The starting design is a nanobody modelled against a macro domain-containing protein from Paenibacillus, where it lies across a helical surface and reaches into the neighbouring loops.

Target sequence: MTVRIIKKDILRASENIIAHQVNCQAVMSSGVAKQIKQLYPKVYTEYLQFCLQNKESLLGKIQLVEIGRGTNKYVANLFGQQDFGGDGKKYTNDDALRNALNELCKFAQTNHYSIALPYRIGCDRGGGDWNVVSKMINDIFKDEEVTLYKFTP

Starting nanobody: QWQLVESGGGLVQAGGSLRLSCTASGFTISGAILGWYRQTAGNEREWVALIDSEGITYYADSVKGRFTISRDNAKNTVYLQMNSLKPEDTAVYYCTAIYSSPGSPFKPYWGQGTPVTVSS

The two are predicted to dock like this:
Amino acid sequence: MTVRIIKKDILRASENIIAHQVNCQAVMSSGVAKQIKQLYPKVYTEYLQFCLQNKESLLGKIQLVEIGRGTNKYVANLFGQQDFGGDGKKYTNDDALRNALNELCKFAQTNHYSIALPYRIGCDRGGGDWNVVSKMINDIFKDEEVTLYKFTP
Amino acid sequence: QWQLVESGGGLVQAGGSLRLSCTASGFTISGAILGWYRQTAGNEREWVALIDSEGITYYADSVKGRFTISRDNAKNTVYLQMNSLKPEDTAVYYCTAIYSSPGSPFKPYWGQGTPVTVSS
């Protein structure tokens, strides 16, 4: 396993790209997404604009938002779920998340950018299976190093 | 029938002020994300301002410090106070309401627009 795990808040990550899973409903109301909305309002407003302007499904797509002028620092919105909820249902679309992670990997390789992902991305509120998602991450980033951020207060 | 109706547009001299209103009928704006967009001929709609269901406001860089968005859920109305207007603010202004709840389709509502002309 070439994936590293660090016990640290992902919002303090030093990597070029902080990625997180988003829905296609323009809502950042919980988890890492809520924290990103609060810290980087530009990411939320661009995410909402992206949802409003696209007539086709966003599932499997990514959106990169630069958060620091001249710092090569980005938030990547990974459209790994269509809907959202707090009811314990599975919202993560495994194929969409896989496609989004592949596109993220291509972007990072082309630009020589480092990647931070939340530990258990798509698996808490998204209801995904971490065994499945962690295998995706290992397969997609086998020739890259990616850092998983596990935050425990 | 779900409608958003903008009002308060018109002709104003540069440096002046206008207040736009947008009233919803057929649905409640409670829980909605509300926004203002503007459009000039031949261009796509440009985002201006946004207020979420918790009252947090966001502004395009071009209007920060000059425009203020607010909401009055009891009157089912969103407002855009536009101060220090410039000729570049000339556009048709549209309001939008985005109502996203668990299990519901993503469905933005749009008004028909109110024209604003800022003369030099």

Every structure and outcome here is a computed prediction, with nothing measured in a lab. Residues are numbered sequentially along each chain, not by an antibody scheme.

On the helical side, the binder's Tyr58 rests against target Pro41, Tyr44 and Thr45, and its Asp52 forms a salt bridge with target Lys37. Binder Ile33, Tyr37, Trp47, Leu50, Ile98 and Pro108 cover the target's stretch from Tyr44 to Leu52. In the binder's CDR3 loop, Ser100, Ser104 and Phe106 hydrogen-bond to target Gln25, Gly103 bonds to target Asp83, and Pro102 leans on target Phe84.

## Step 1: Two loop serines

What happens if we change serine 101 to glutamine and serine 104 to arginine?

Prediction: The variant scores level with the parent sequence, the best design so far, which stays. Position 104 bonds to target Gln25 through its backbone, which arginine also supplies, and position 101 only grazes the target.

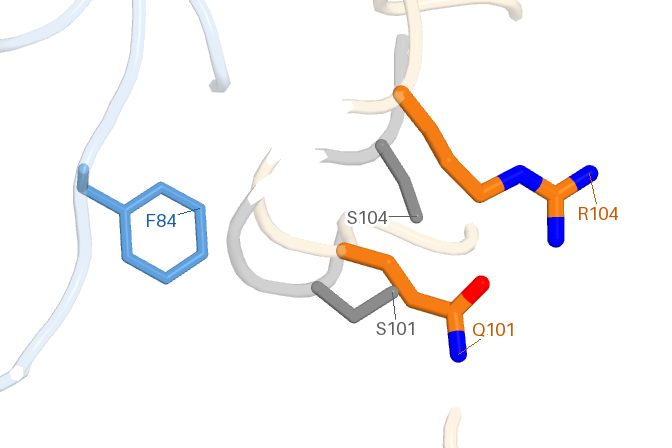
Serine 101 to glutamine and serine 104 to arginine near target Phe84, with old side chains gray, new ones orange and target residues blue. Each close-up shows one of several predicted models, with close polar atoms joined by dashes; the text goes by what most predictions agree on, which may be fewer bonds.

## Step 2: Hydrophobic side chains

How about serine 100 to leucine with proline 108 to methionine?

Prediction: This pair scores far below the parent sequence. Leu100 touches target Ala26 and Val27 but has no hydroxyl for the bond to the target's Gln25 backbone, and binder Ile33, Tyr37 and Ser104 lose contacts too. Met108 still meets target Leu52.

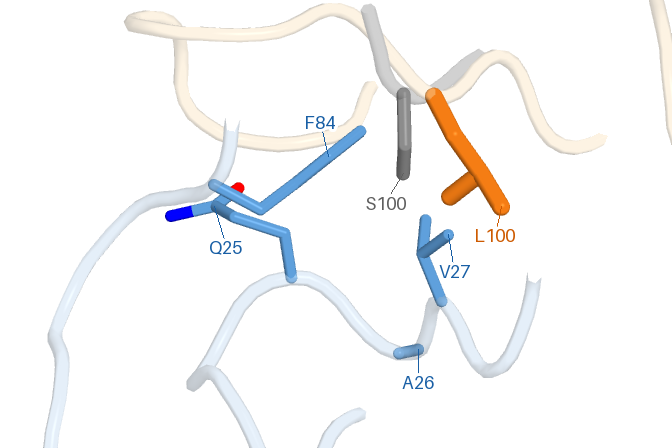
Serine 100 to leucine beside target Gln25, Ala26, Val27 and Phe84.

## Step 3: Close relatives

Do isoleucine 33 to leucine and serine 101 to threonine make a difference?

Prediction: The design scores about the same, so neither is kept. Leu33 takes over the hydrophobic contact with target Leu48, although binder Ile98 loses its own, and Thr101 remains peripheral.

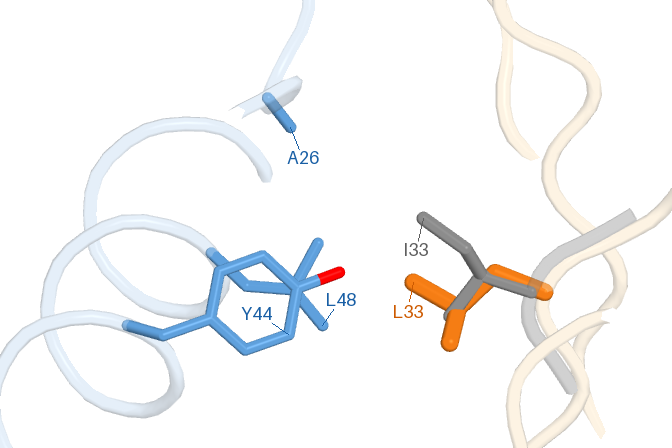
Isoleucine 33 to leucine near target Ala26, Tyr44 and Leu48.

## Step 4: Positions 52 and 100

What if aspartate 52 to glutamate accompanies serine 100 to leucine?

Prediction: Together they score below the parent sequence. Glutamate preserves the salt bridge to target Lys37, while Leu100 trades the bond to target Gln25 for contact with Val27. Binder Gly103 also loses its bond, and Ile33 and Tyr58 give up some packing.

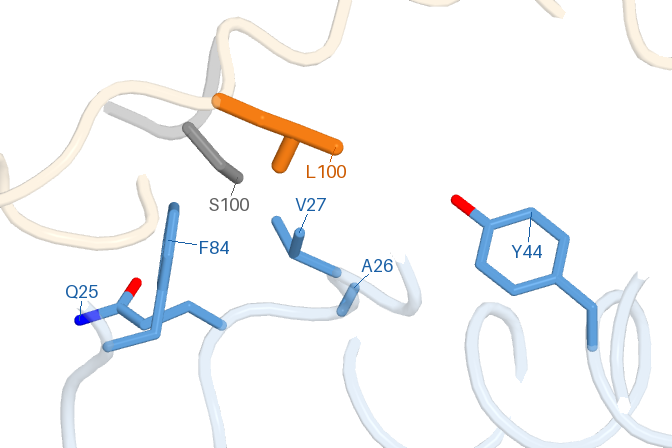
Serine 100 to leucine among target Gln25, Ala26, Val27, Tyr44 and Phe84.

## Step 5: One longer, one shorter

How does the loop take serine 101 to arginine and serine 104 to glycine?

Prediction: It scores on a par with the parent sequence, which is retained. Even without a side chain, position 104 keeps its backbone bond to target Gln25. Arg101 merely brushes target Phe84.

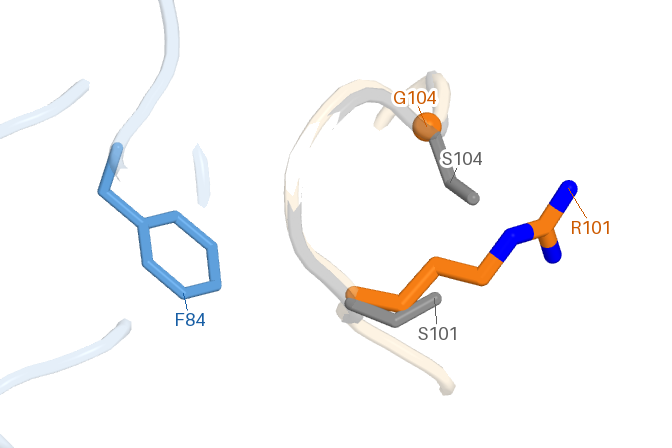
Serine 101 to arginine and serine 104 to glycine near target Phe84.

## Step 6: Position 58

What follows from changing tyrosine 58 to arginine?

Prediction: This single mutation scores far below the parent sequence. Arginine reaches target Thr45 but abandons Pro41 and Tyr44. A flat ring probably covers this patch in a way that a flexible, charged chain cannot.

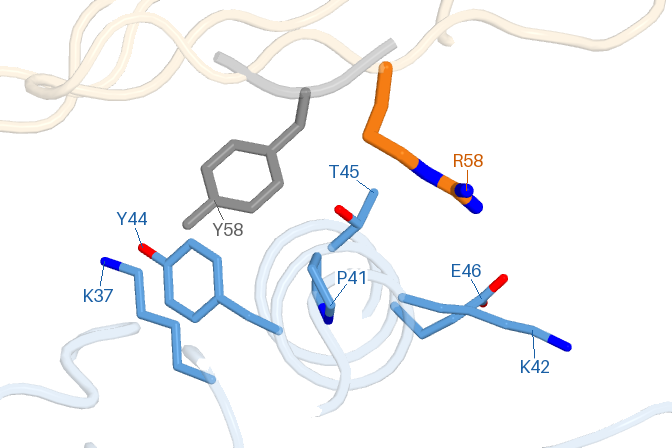
Tyrosine 58 to arginine facing target Pro41, Tyr44, Thr45 and their neighbours.

## Step 7: Positions 58 and 100

And tyrosine 58 to phenylalanine, together with serine 100 to arginine?

Prediction: The result scores below the parent sequence. Phe58 keeps the ring's contacts and adds target Lys37. Arg100 loses the bond to target Gln25, as does binder Phe106, and Pro102 leaves target Phe84. Position 100 is the likelier cause, though it is not isolated here.

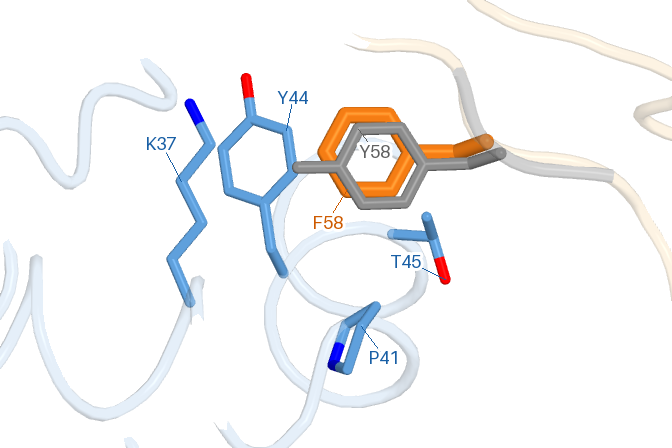
Tyrosine 58 to phenylalanine with target Lys37, Pro41, Tyr44 and Thr45.

## Step 8: Positions 100 and 104

Where do serine 100 to tryptophan and serine 104 to threonine leave us?

Prediction: They score far below the parent sequence. Trp100 bonds to target Gln25 and lies against Phe84, yet binder positions 102, 103 and 104 lose their packing or backbone bonds. The added bulk may displace the loop tip.

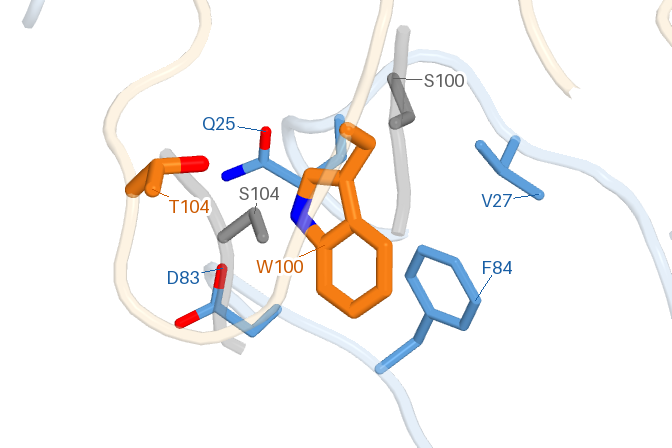
Serine 100 to tryptophan and serine 104 to threonine beside target Gln25, Val27, Asp83 and Phe84.

## Step 9: The loop tip

What would you expect from serine 101 to glutamine and proline 102 to arginine?

Prediction: The pair scores roughly even with the parent sequence and is set aside. Arg102 stays on target Phe84, reaches Gly85 and forms a salt bridge with Asp87. Binder Phe106 loses its bond to target Gln25, perhaps offsetting those gains.

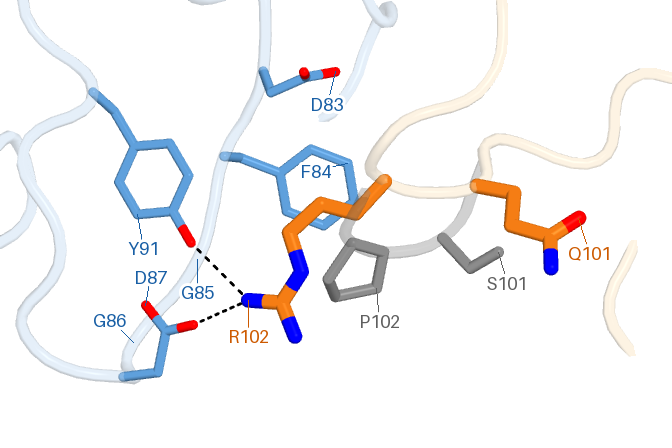
Serine 101 to glutamine and proline 102 to arginine near target Phe84, Gly85 and Asp87.

## Step 10: Position 33

What does trimming isoleucine 33 to valine do?

Prediction: It scores above the parent sequence and is carried forward. Where isoleucine packed against target Leu48, valine only skims that residue and target Tyr44. The contacts do not explain the gain.

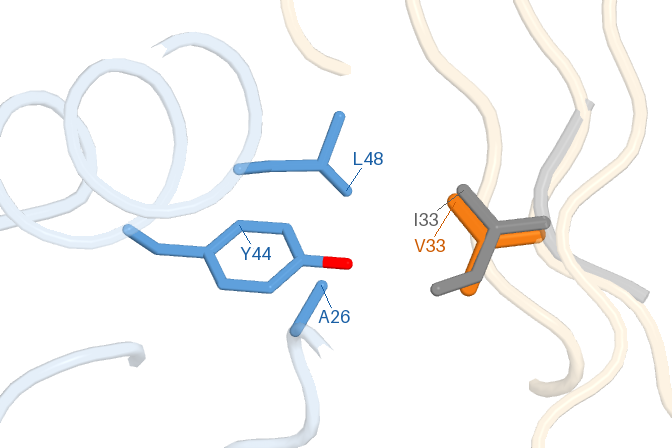
Isoleucine 33 to valine near target Ala26, Tyr44 and Leu48.

## Step 11: Position 31

With Val33 in place, how does glycine 31 to isoleucine fare?

Prediction: The score hardly moves, and glycine stays. Neither residue makes lasting contact with the target.

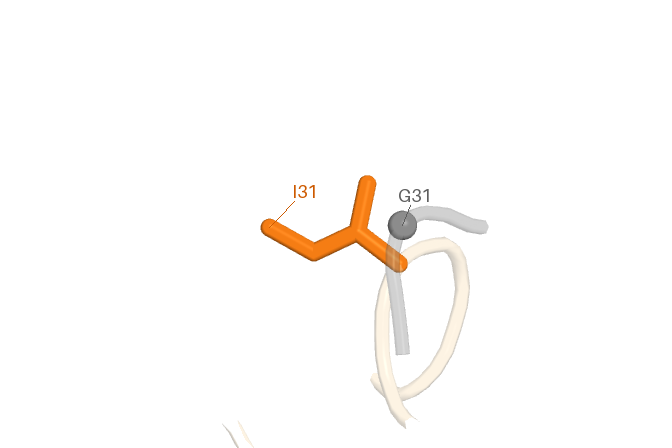
Glycine 31 to isoleucine, with no target residue near enough to show.

## Step 12: Position 100

What does serine 100 to leucine do by itself?

Prediction: Alone, it scores far below the parent sequence. Leucine meets target Val27 but gives up Phe84 and the Gln25 backbone, and binder Ser104 loses its bond as well. This suggests that a small polar side chain here helps seat the loop.

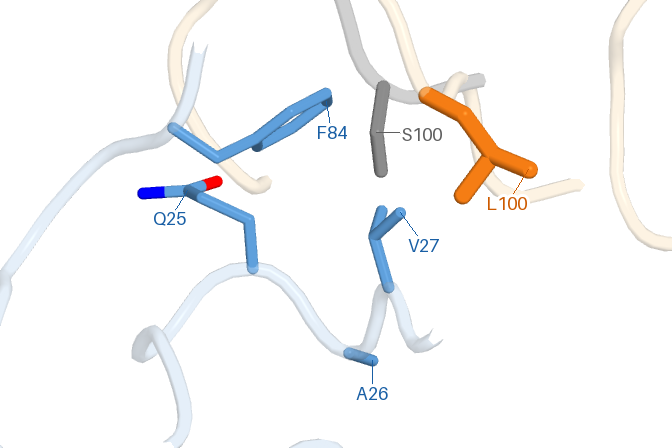
Serine 100 to leucine against target Gln25, Ala26, Val27 and Phe84.

## Step 13: Moving a charge

What comes of aspartate 52 to glycine with proline 105 to glutamate?

Prediction: This variant scores below the parent sequence. Glycine cannot pair with target Lys37, while position 105 stays at the fringe of target Gln25. The missing salt bridge is the more plausible cause.

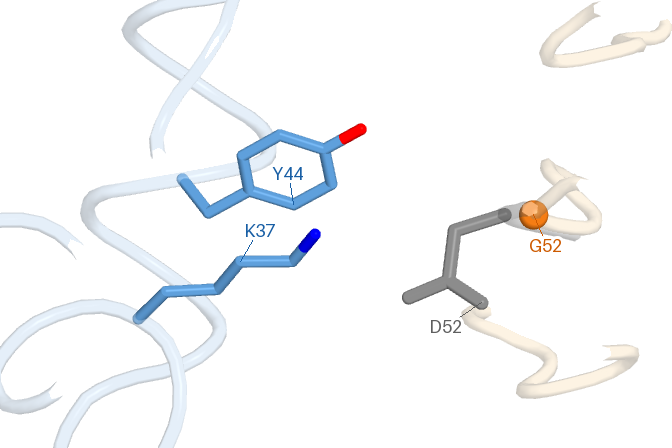
Aspartate 52 to glycine near target Lys37 and Tyr44.

## Step 14: Back to position 58

How does tyrosine 58 to lysine compare?

Prediction: Lysine scores far below the parent sequence. The binder cannot be placed reliably, so there are no new contacts to interpret. As with arginine, losing the ring against target Pro41, Tyr44 and Thr45 is a likely reason.

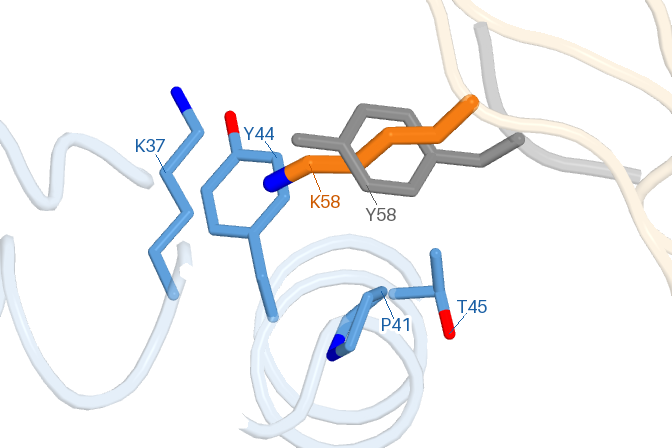
Tyrosine 58 to lysine with target Lys37, Pro41, Tyr44 and Thr45.

## Step 15: Two prolines

What if we combine proline 102 to arginine with proline 108 to valine?

Prediction: The combination scores above the parent sequence and replaces it. Arg102 keeps target Phe84 and adds a salt bridge to Asp87, while Val108 stays on target Leu52. Binder Ser101 and Phe106 gain backbone bonds to target Gln25 and Lys55 respectively, though some packing is lost elsewhere.

Removing rigid prolines may let the loop settle differently. Neither mutation can take the credit alone, and Arg102 brings no net gain in step 9.

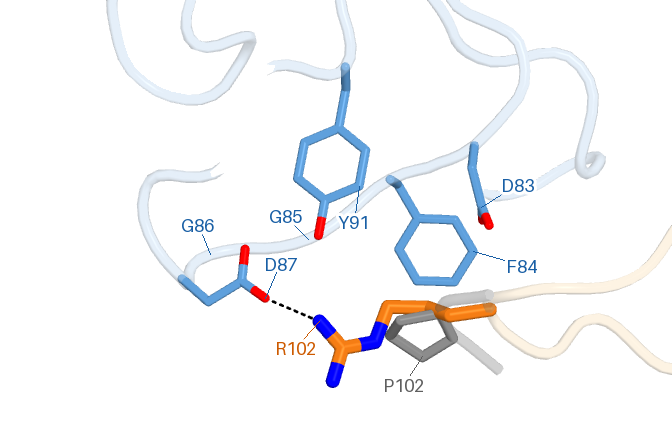
Proline 102 to arginine beside the target loop containing Phe84 and Asp87.

## Step 16: Positions 52 and 103

On this new parent sequence, what do aspartate 52 to asparagine and glycine 103 to tyrosine do?

Prediction: They score below it. Neutral Asn52 lets go of target Lys37. Tyr103 exchanges the backbone bond to target Asp83 for bonds to Asp87 and Tyr91, and binder Ser101 loses its bond. Either mutation could be responsible.

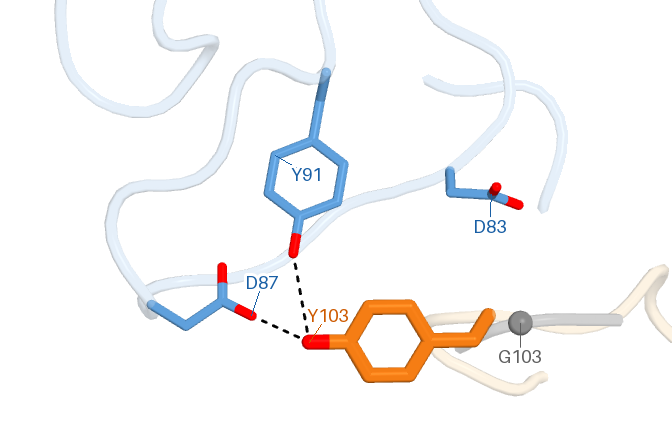
Glycine 103 to tyrosine near target Asp83, Asp87 and Tyr91.

## Step 17: Positions 31 and 101

How do glycine 31 to isoleucine and serine 101 to glutamine behave together?

Prediction: They score much like the parent sequence, which stands. Ile31 still finds no stable partner, and Gln101 makes the same backbone bond to target Gln25 as serine.

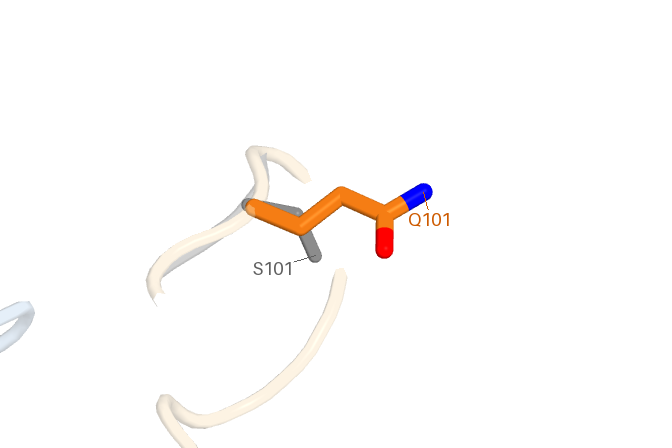
Serine 101 to glutamine, with no target residue near enough to show.

## Step 18: Positions 52 and 108

What about aspartate 52 to glutamate with valine 108 to asparagine?

Prediction: The score is essentially unchanged, and neither mutation is adopted. Glu52 holds the salt bridge to target Lys37 and also touches Tyr44. Asn108 remains on target Leu52 and bonds to Lys55. Extra contacts need not improve a design.

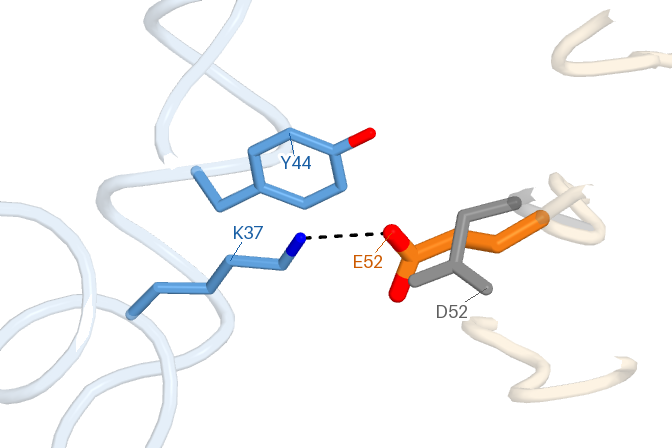
Aspartate 52 to glutamate beside target Lys37 and Tyr44.

## What this target wants

The best design comes from step 15 and carries isoleucine 33 to valine, proline 102 to arginine and proline 108 to valine. It scores far above the start, and its interface is predicted with confidence.

Final sequence: QWQLVESGGGLVQAGGSLRLSCTASGFTISGAVLGWYRQTAGNEREWVALIDSEGITYYADSVKGRFTISRDNAKNTVYLQMNSLKPEDTAVYYCTAIYSSRGSPFKVYWGQGTPVTVSS

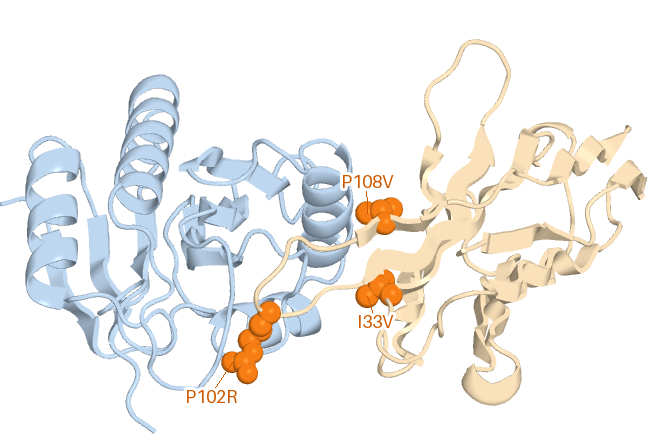
The final complex, with the target pale blue, the binder pale orange and the changed side chains Val33, Arg102 and Val108 as orange spheres.

On the helical side, the predictions favor an aromatic ring at binder position 58, over target Pro41, Tyr44 and Thr45, and an acid at 52, either aspartate or glutamate, facing target Lys37. Valine is preferred at binder position 33, for reasons the contacts leave open. Binder Trp47, Leu50, Ile98 and Phe106 supply further packing, though no step tests them.

In CDR3, the predictions favor serine at 100, bonded to the target's Gln25 backbone, and a loop whose own backbone reaches target Gln25, Lys55 and Asp83. They also favor the pairing of Arg102, near target Phe84 and Asp87, with Val108 on target Leu52. Binder positions 101 and 104 tolerate varied side chains, and 31 accepts isoleucine, all without benefit.

The changes they argue against are a larger residue at binder position 100, a flexible positive side chain at 58 and, on the evidence of paired mutations only, removal of the negative charge at 52.